A methionine sat on a helix near the C-terminus of the target, and its long, greasy side chain formed part of the site this 85-residue minibinder was built against. The target was a CYTH domain-containing protein from flowering plants (Mesangiospermae), possibly just one domain of it. All structures and binding outcomes here came from computer prediction, and none was measured.

Target sequence: MEVEVKLRLPNSQSHQKLSNLLSPFHTTTLIQENIFFDTPTTTLAVSNAAFRLRFYNLDSYAVLSFKSKPELTQGISRVEEHEEPIDPSLARSFLTDPNGLLGLSNKSQIMEKLKGEFGVDELICLGGFKNVRGVYDWKGLKLEVDETVYDFGVCYEIECESKEPERDKELIEGLLMENGIDFVYSDINKFGVFMSGKLPSK

Starting binder: QSLSDELYDSENQAEEFREMFSSFKKALKDAKESNEAEFALEAFEAFLEEFEKEGDDDGQNDYVFLAFLRQLRQLRKEFREYLAQ

Structure prediction before any mutation:
């Protein structure tokens, strides 16, 4: 179970202001390309699940991920998530041959789960989106500041995985308010936005 | 509601959506054969517009609804391409 603080920033100016404010705490920047898959009959969506390949930093490494639909409440996200490393070149081949992923079942716990628990026997590529993630170490919190680029627009978020989400949410909200940075609680995650085909209205 | 009830409701909704999708696909195929393709597309696009409005209010976080919406949009694209030939 992953628990994180998740707050949406309203525009590029808020994102830039926050990034400048946090610049002394910067640790790394991750360029993420996310590509999603499901069956032709939407088996994973029916089960409130998402399955993706994510490529980092021009294919320096790649990850196979399974996620449940998150519970999003007042800026806190709770989700079951499983991740496994995968060779980036092999992962790229699955974008044009999604059923090749099914050949990994003996080497991948995620693929074994998809086949065994969900009955997945065919996959198609849904497409995806790019995310640029600034990572910051601020007051012992690992803050992730995102610029997410979809075909239909751009979203901005700050996220922080936390064992004490209510406390850390208050700290992060305090930082934003003290510096005049607006935010909203989102009730939709990045995958949901991608599937909807439009930017969230709130 | 219990997890079992939520999964049961989601599977029922998915079945209803699959039946609707099949019906639209058949109706558009039949319209190609009967010289009514332009009228059928207009009717389908009117339905899709209203369906998208429903998603704005209630379906934004519903993966089943969003998956079905994507399938309908793909069907619209395919039929528009057919008519553009």
């Amino acid at each position: 179970m992953e628990v994180e603080v998740k707050l949406r920033l309203p525009n590029s100016q808020s994102h830039q202001k926050l990034s400048n404010l946090l610049s002394p705490f910067h640790t790394t920047t991750l360029i993420q390309e996310n590509i999603f898959f499901d069956t032709p009959t939407t088996t994973l969506a029916v089960s409130n699940a998402a399955f993706r390949l994510r490529f980092y930093n021009l294919d320096s490494y790649a990850v196979l991920s399974f996620k449940s639909k998150p519970e999003l409440t007042q800026g806190i996200s709770r989700v079951e998530e499983h991740e496994e490393p995968i060779d980036p070149s092999l992962a790229r081949s699955f974008l044009t041959d999604p059923n090749g992923l099914l050949g990994l079942s003996n080497k991948s716990q995620i693929m074994e789960k998809l086949k065994g628990e969900f009955g997945v026997d065919e996959l198609i590529c849904l497409g995806g989106f790019k995310n640029v993630r600034g990572v910051y170490d601020w007051k012992g919190l690992k803050l992730e500041v995102d610029e997410t680029v979809y075909d239909f627009g751009v979203c901005y978020e700050i996220e922080c995985e936390s064992k004490e989400p209510e406390r850390d949410k208050e700290l992060i909200e305090g930082l934003l308010m003290e510096n005049g940075i607006d935010f909203v609680y989102s009730d939709i995650n990045k995958f949901g936005v991608f599937m909807s085909g439009k930017l969230p209205s709130k | 509601q219990s997890l079992s009830d939520e999964l049961y409701d989601s599977e029922n909704q998915a079945e209803e959506f699959r039946e609707m999708f099949s019906s639209f696909k058949k109706a558009l195929k039949d319209a190609k054969e009967s010289n009514e393709a332009e009228f059928a597309l207009e009717a389908f696009e009117a339905f899709l517009e209203e369906f998208e409005k429903e998603g704005d209010d209630d379906g934004q976080n519903d993966y089943v609804f969003l998956a079905f919406l994507r399938q309908l949009r793909q069907l619209r694209k395919e039929f528009r391409e057919y008519l553009a030939q």

That methionine was Met195. In the starting model, the binder's third helix laid Leu66 and Arg70 against it, while the binder's Tyr63 lay among target residues Ala45, Asn48, Ala49, Lys69 and Phe191. The binder's first helix touched the target at Val46. Each variant made one change to the working design, meaning the best design up to that point.

With D56S on the binder, predicted affinity roughly matched the starting design. Asp56, on the second helix, had formed a salt bridge with the target's Lys198, which serine only grazed. The charge pair apparently added little, as is common when water competes for both partners. Asp56 stayed.

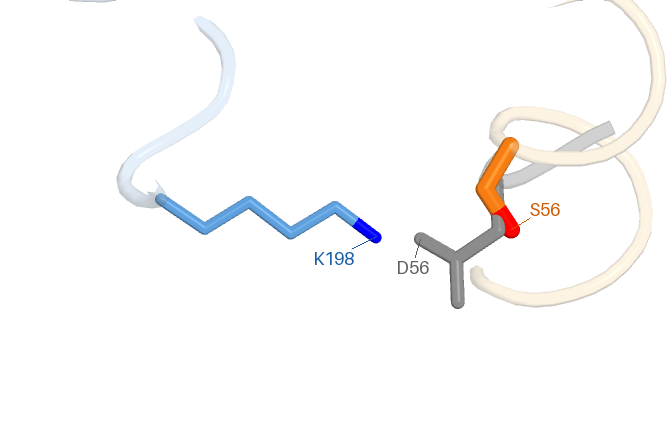
D56S beside target Lys198, with the old side chain in gray, the new one in orange and target residues in blue. Each close-up shows one of several predicted models, with close polar atoms joined by dashes; the description keeps to bonds found in a majority of the models.

Predicted binding with N61K stayed about where it was. In the binder loop before the third helix, Asn61 had hydrogen bonded to the backbone of target Asp187 and rested against Ile188. Lysine gave those up but kept the bond from its own backbone to target Lys69, and the binder's Tyr63 gained a backbone hydrogen bond to Asn48. The losses and the gain may have cancelled, and the change was not kept.

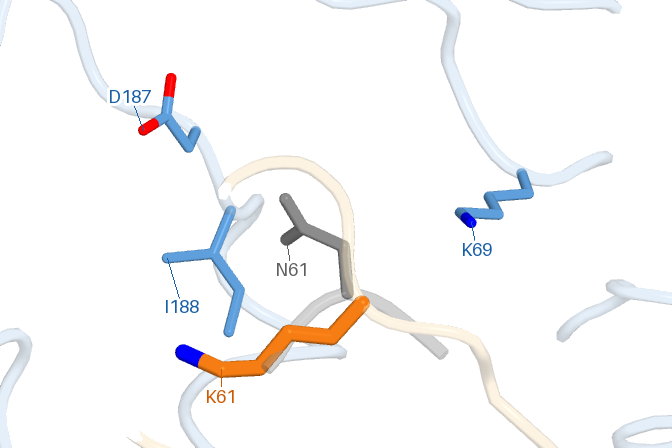
N61K with target residues Lys69, Asp187 and Ile188.

The modelled interface with S10N came out better than that of the working design. Ser10, on the first helix, had hardly reached the target's Val46. Asparagine packed against it and hydrogen bonded to both its backbone and Asn48. A turn away, the binder's Glu6 gained a hydrogen bond to Asn48 and a salt bridge with Lys69. The longer amide side chain seemed to fasten this helix to the target's polar groups, and S10N joined the working design.

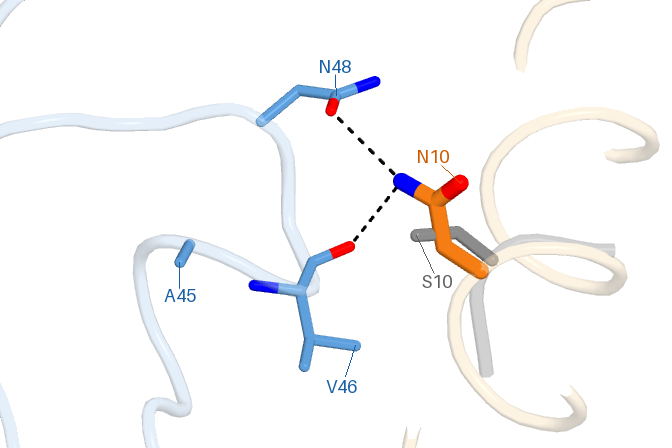
S10N with target residues Ala45, Val46 and Asn48.

Putting A67V into the binder made it a far looser predicted partner. Ala67, on the third helix, had rested on the target's Thr42. Valine touched Ala45 and Met195 as well, but the binder's Ala14 came off Val46 and its Arg70 stopped packing against Leu126. A branched side chain probably wedged apart surfaces that alanine had allowed to meet, so Ala67 stayed.

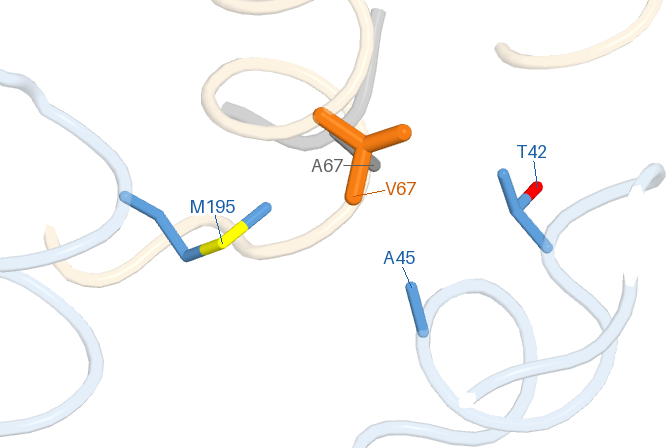
A67V with target residues Thr42, Ala45 and Met195.

D56S came up again, now alongside Asn10, and its computed hold was neither firmer nor looser than the working design's. This time serine replaced the salt bridge to target Lys198 with a hydrogen bond. The charge looked dispensable in both backgrounds, but removing it brought no gain, and Asp56 remained.

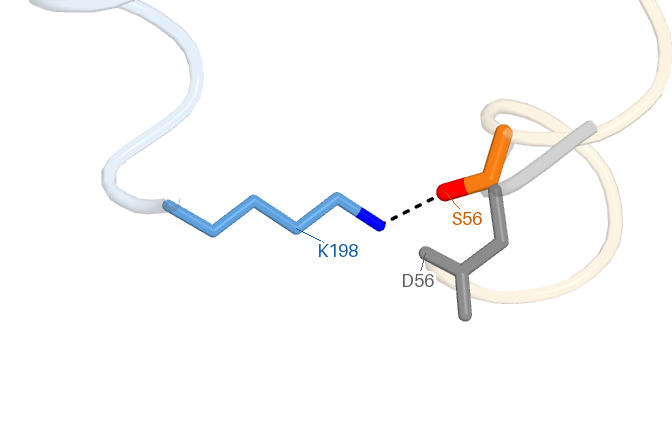
D56S with target Lys198.

The L7F variant's predicted engagement with the target weakened. Leu7, on the first helix, had packed against the target's Ser47, whereas phenylalanine only brushed Ser47 and Val46. Packing also disappeared between binder Ala14 and Val46, binder Asn61 and Ile188, and binder Arg70 and Leu126. The rigid ring may have fitted poorly enough to shift the whole binder. Leu7 was retained.

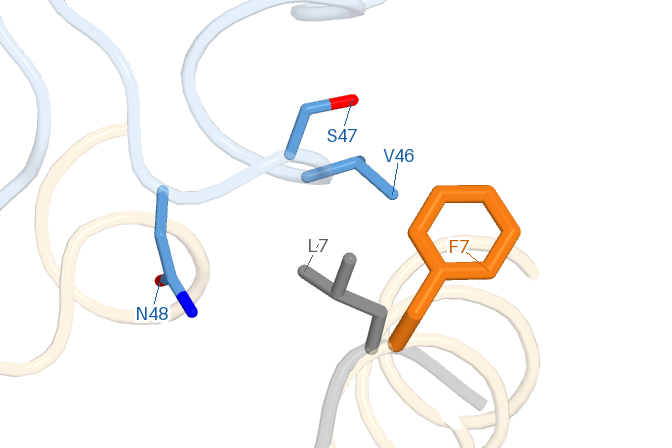
L7F with target residues Val46, Ser47 and Asn48.

With R70V, predicted affinity fell far below the working design. Arg70 had stretched from the third helix across the target's Met195 and Phe194 to Leu126, hydrogen bonding to that residue's backbone. Valine reached only Met195. The binder's Asn61 traded its packing on Ile188 for a hydrogen bond to the Asp187 backbone, and its Gln60 moved onto Ile188. These shifts apparently could not replace arginine's reach and polar tip, and Arg70 stayed.

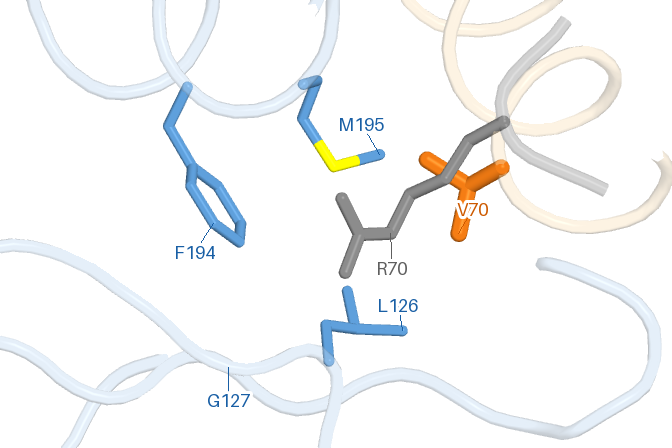
R70V with target residues Leu126, Gly127, Phe194 and Met195.

Predicted binding went down with E6Y. Glu6, on the first helix, had made a hydrogen bond to the target's Asn48 and a salt bridge with Lys69. Tyrosine hydrogen bonded to both and packed on Asn48, but carried no charge. That suggested this salt bridge mattered more than the one at Asp56, although the ring's bulk could also have contributed. Glu6 was kept.

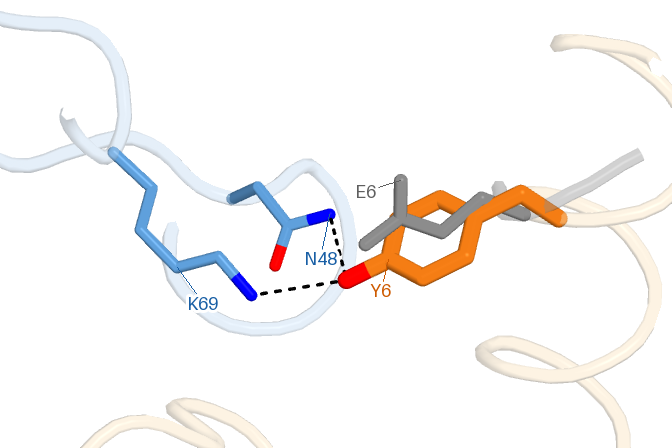
E6Y with target residues Asn48 and Lys69.

The modelled interface with A14I was much worse than the working design's. Alanine and isoleucine both packed on the target's Val46, but with isoleucine the rest of the first helix loosened. Glu6 lost its hydrogen bond to Asn48, Leu7 left Ser47, and Asn10 lost its bond to the Val46 backbone. New contacts from binder Asn61 to Asp187 and binder Phe68 to Val46 did not make up for it. The extra bulk likely propped the helix away from the target, and Ala14 stayed.

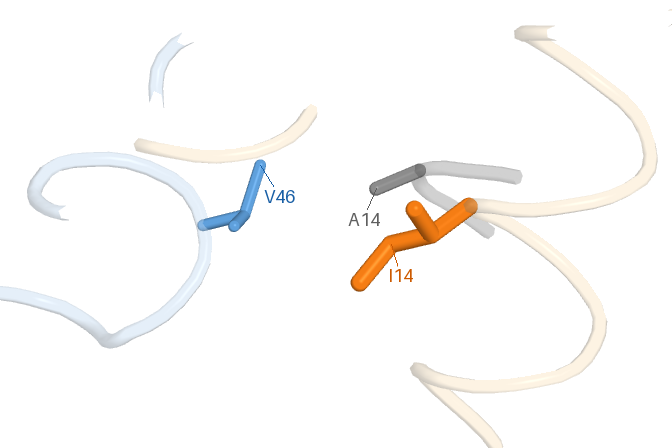
A14I with target Val46.

Building in R70Y gave the target a much looser predicted partner. Tyrosine still packed on the target's Leu126 and Met195, but lacked arginine's hydrogen bond to the Leu126 backbone and its contact with Phe194. The binder's Asn61 also slipped off Ile188. Size alone seemed insufficient at this position, and the change was dropped.

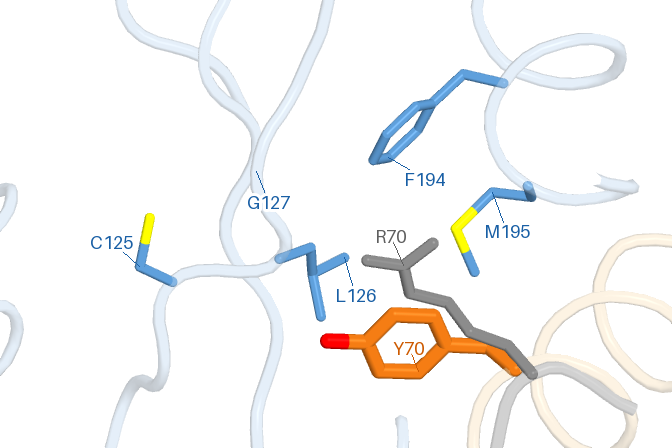
R70Y with target residues Cys125, Leu126, Gly127, Phe194 and Met195.

Judged against the working design, the L66F variant's computed hold was firmer. Leu66, on the third helix, had lain against the target's Gly192, Met195 and Ser196. Phenylalanine kept all of these and extended to Ile188, although the binder's Arg70 no longer packed on Leu126. A glycine leaves an open patch on a helix surface, and the flat ring probably covered it more fully. L66F was carried forward with S10N.

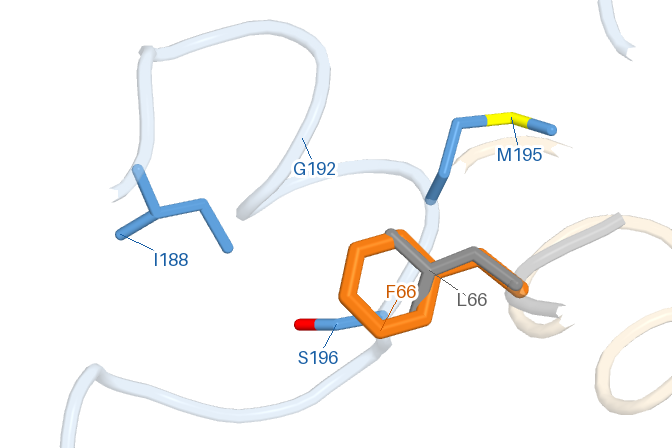
L66F with target residues Ile188, Gly192, Met195 and Ser196.

The R70A variant's predicted engagement dropped sharply. Arginine had supplied the hydrogen bond to the target's Leu126 backbone and packing on Phe194 and Met195. With alanine, the complex could not be placed reliably, so there were no new contacts to interpret. The result was consistent with position 70 being an anchor, and arginine remained.

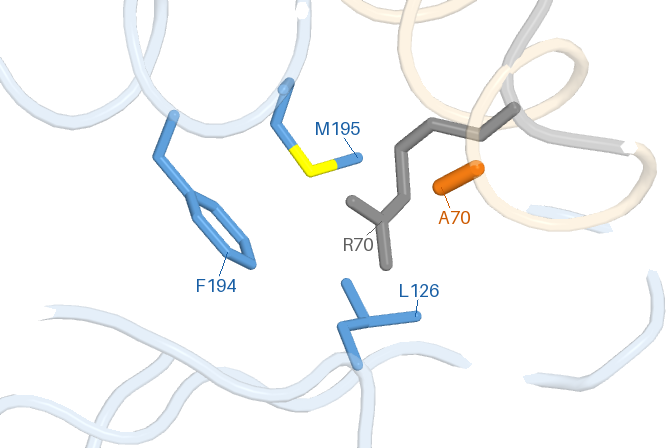
R70A with target residues Leu126, Phe194 and Met195.

With R70K, predicted affinity was about level with the working design. Lysine kept the hydrogen bond to the target's Leu126 backbone and packed on Leu126 and Met195, though it missed Phe194 and the binder's Ala14 lost touch with Val46. Set beside valine, tyrosine and alanine, this suggested that the position needed a long, flexible, positively charged side chain able to donate that bond. Lysine offered no advantage, so Arg70 stayed.

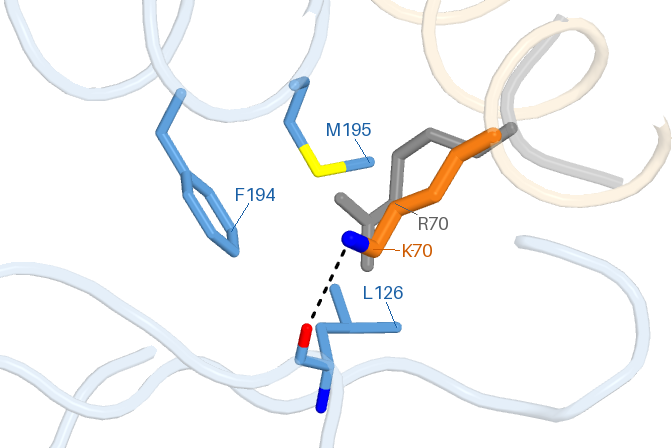
R70K with target residues Leu126, Phe194 and Met195.

Predicted binding went down a long way with N10F. Phenylalanine packed on the target's Asn48, but lost asparagine's hydrogen bonds to Asn48 and the Val46 backbone, along with its packing on Val46. The binder's Glu6 also lost its bond to Asn48, and Leu7 came off Ser47. A large ring with no polar groups appeared to undo the first helix's attachment, and Asn10 was retained.

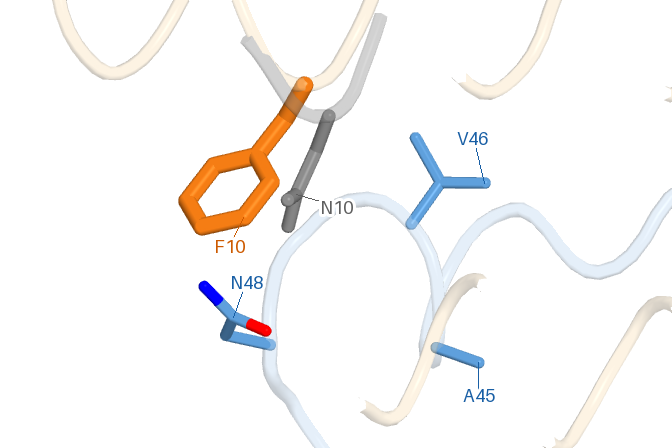
N10F with target residues Ala45, Val46 and Asn48.

The modelled interface with Q74N was about as good as the working design's. Neither glutamine nor asparagine at this third-helix position touched the target consistently, which probably explained the indifference. Gln74 stayed.

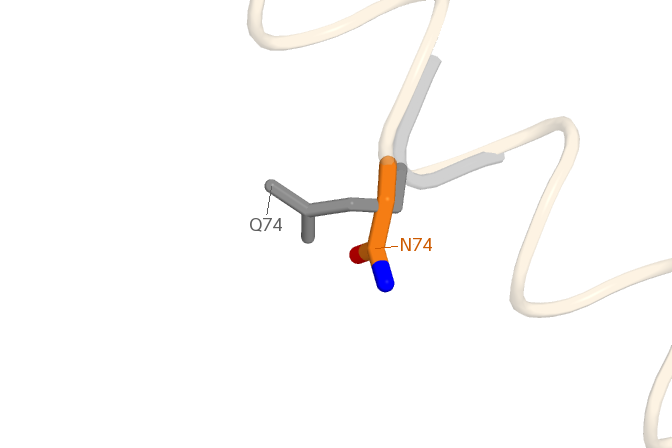
Q74N, with no target residue near enough to be drawn.

Introducing Q71N left the binder an essentially unchanged partner in the prediction. Gln71, on the third helix, had hydrogen bonded to the backbone of the target's Pro40. The shorter asparagine merely grazed Thr42, and the binder's Ala14 lost its contact with Val46. Unlike the backbone bond from position 70, this one seemed expendable. The change was not adopted.

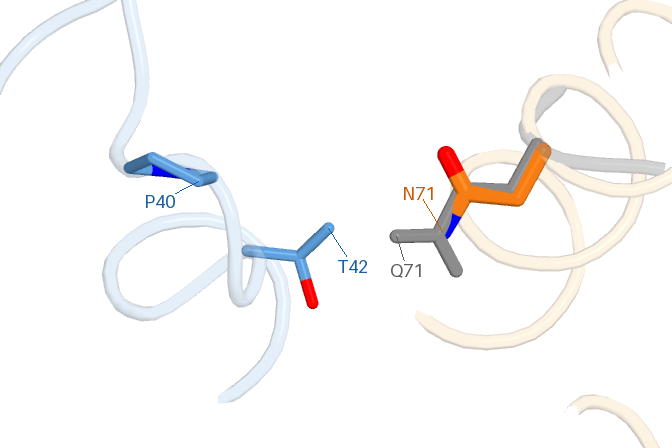
Q71N with target residues Pro40 and Thr42.

Against the working design, the V64R variant's computed hold was far looser. Arginine, like Val64 on the third helix, packed on the target's Val46. However, the first helix lost the same contacts as in A14I: Glu6 to Asn48, Leu7 to Ser47, and Asn10 to the Val46 backbone. A long, charged side chain likely crowded the spot where both helices met Val46, and valine was kept.

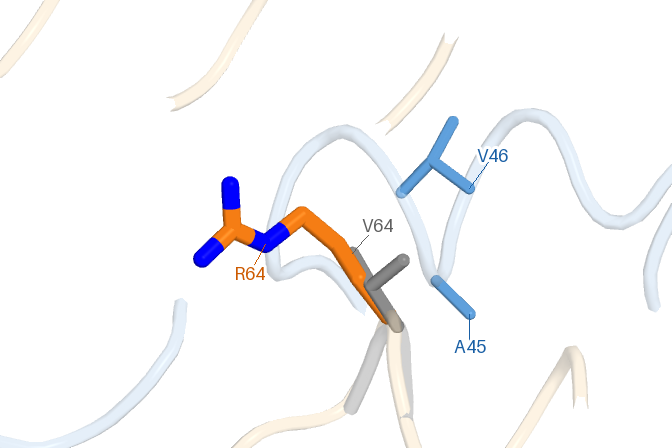
V64R with target residues Ala45 and Val46.

The V64T variant's predicted engagement remained about steady. Threonine only lightly touched the target's Ala45 and Val46, where valine had packed on Val46. Since threonine is shaped much like valine, compact size appeared to matter more here than a fully nonpolar surface. Val64 remained.

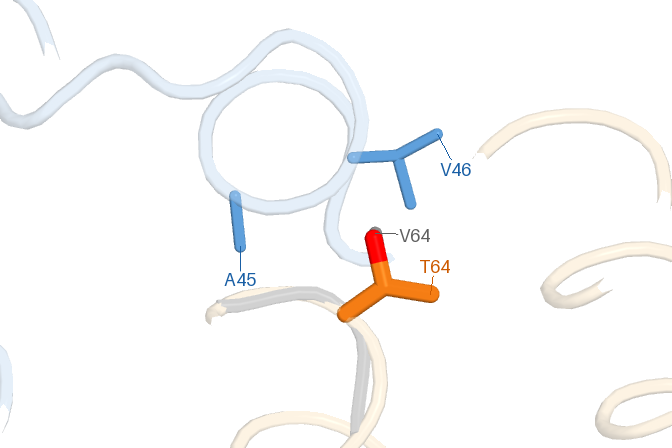
V64T with target residues Ala45 and Val46.

The best design overall carried S10N and L66F. It was predicted to bind far better than the starting design, and its interface was modelled with confidence.

Final binder: QSLSDELYDNENQAEEFREMFSSFKKALKDAKESNEAEFALEAFEAFLEEFEKEGDDDGQNDYVFFAFLRQLRQLRKEFREYLAQ

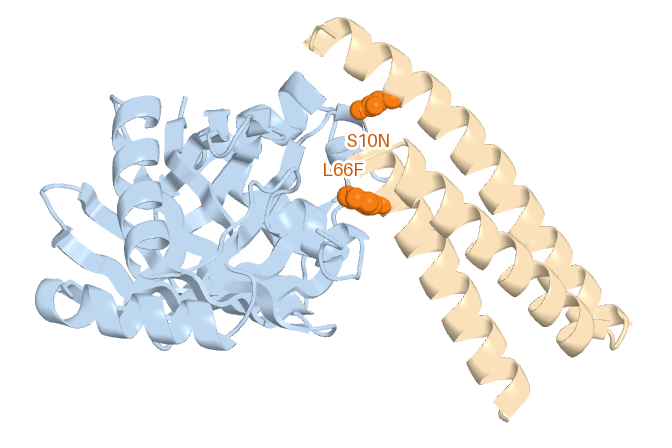
The whole final complex, with the target in pale blue, the binder in pale orange and the side chains changed by S10N and L66F as orange spheres.

Around the target's Met195, the predictions favored phenylalanine at binder position 66, covering Gly192 and reaching Ile188, and arginine or lysine at 70, bonding to the Leu126 backbone. Around the target's Val46 and Asn48, they favored asparagine at 10, glutamate at 6 to pair with Lys69, and leucine at 7. The binder's Tyr63 made broad contacts and its Arg73 bonded to the Ser196 backbone, but neither was varied, so their contributions went untested.

The predictions also favored small side chains where the surfaces came close: alanine at binder positions 14 and 67, and valine or threonine at 64. They argued against added bulk at those positions, against aromatic rings at 6, 7 and 10, and against short or aromatic side chains at 70. Positions 56, 61, 71 and 74 tolerated the polar changes tried, with no predicted gain.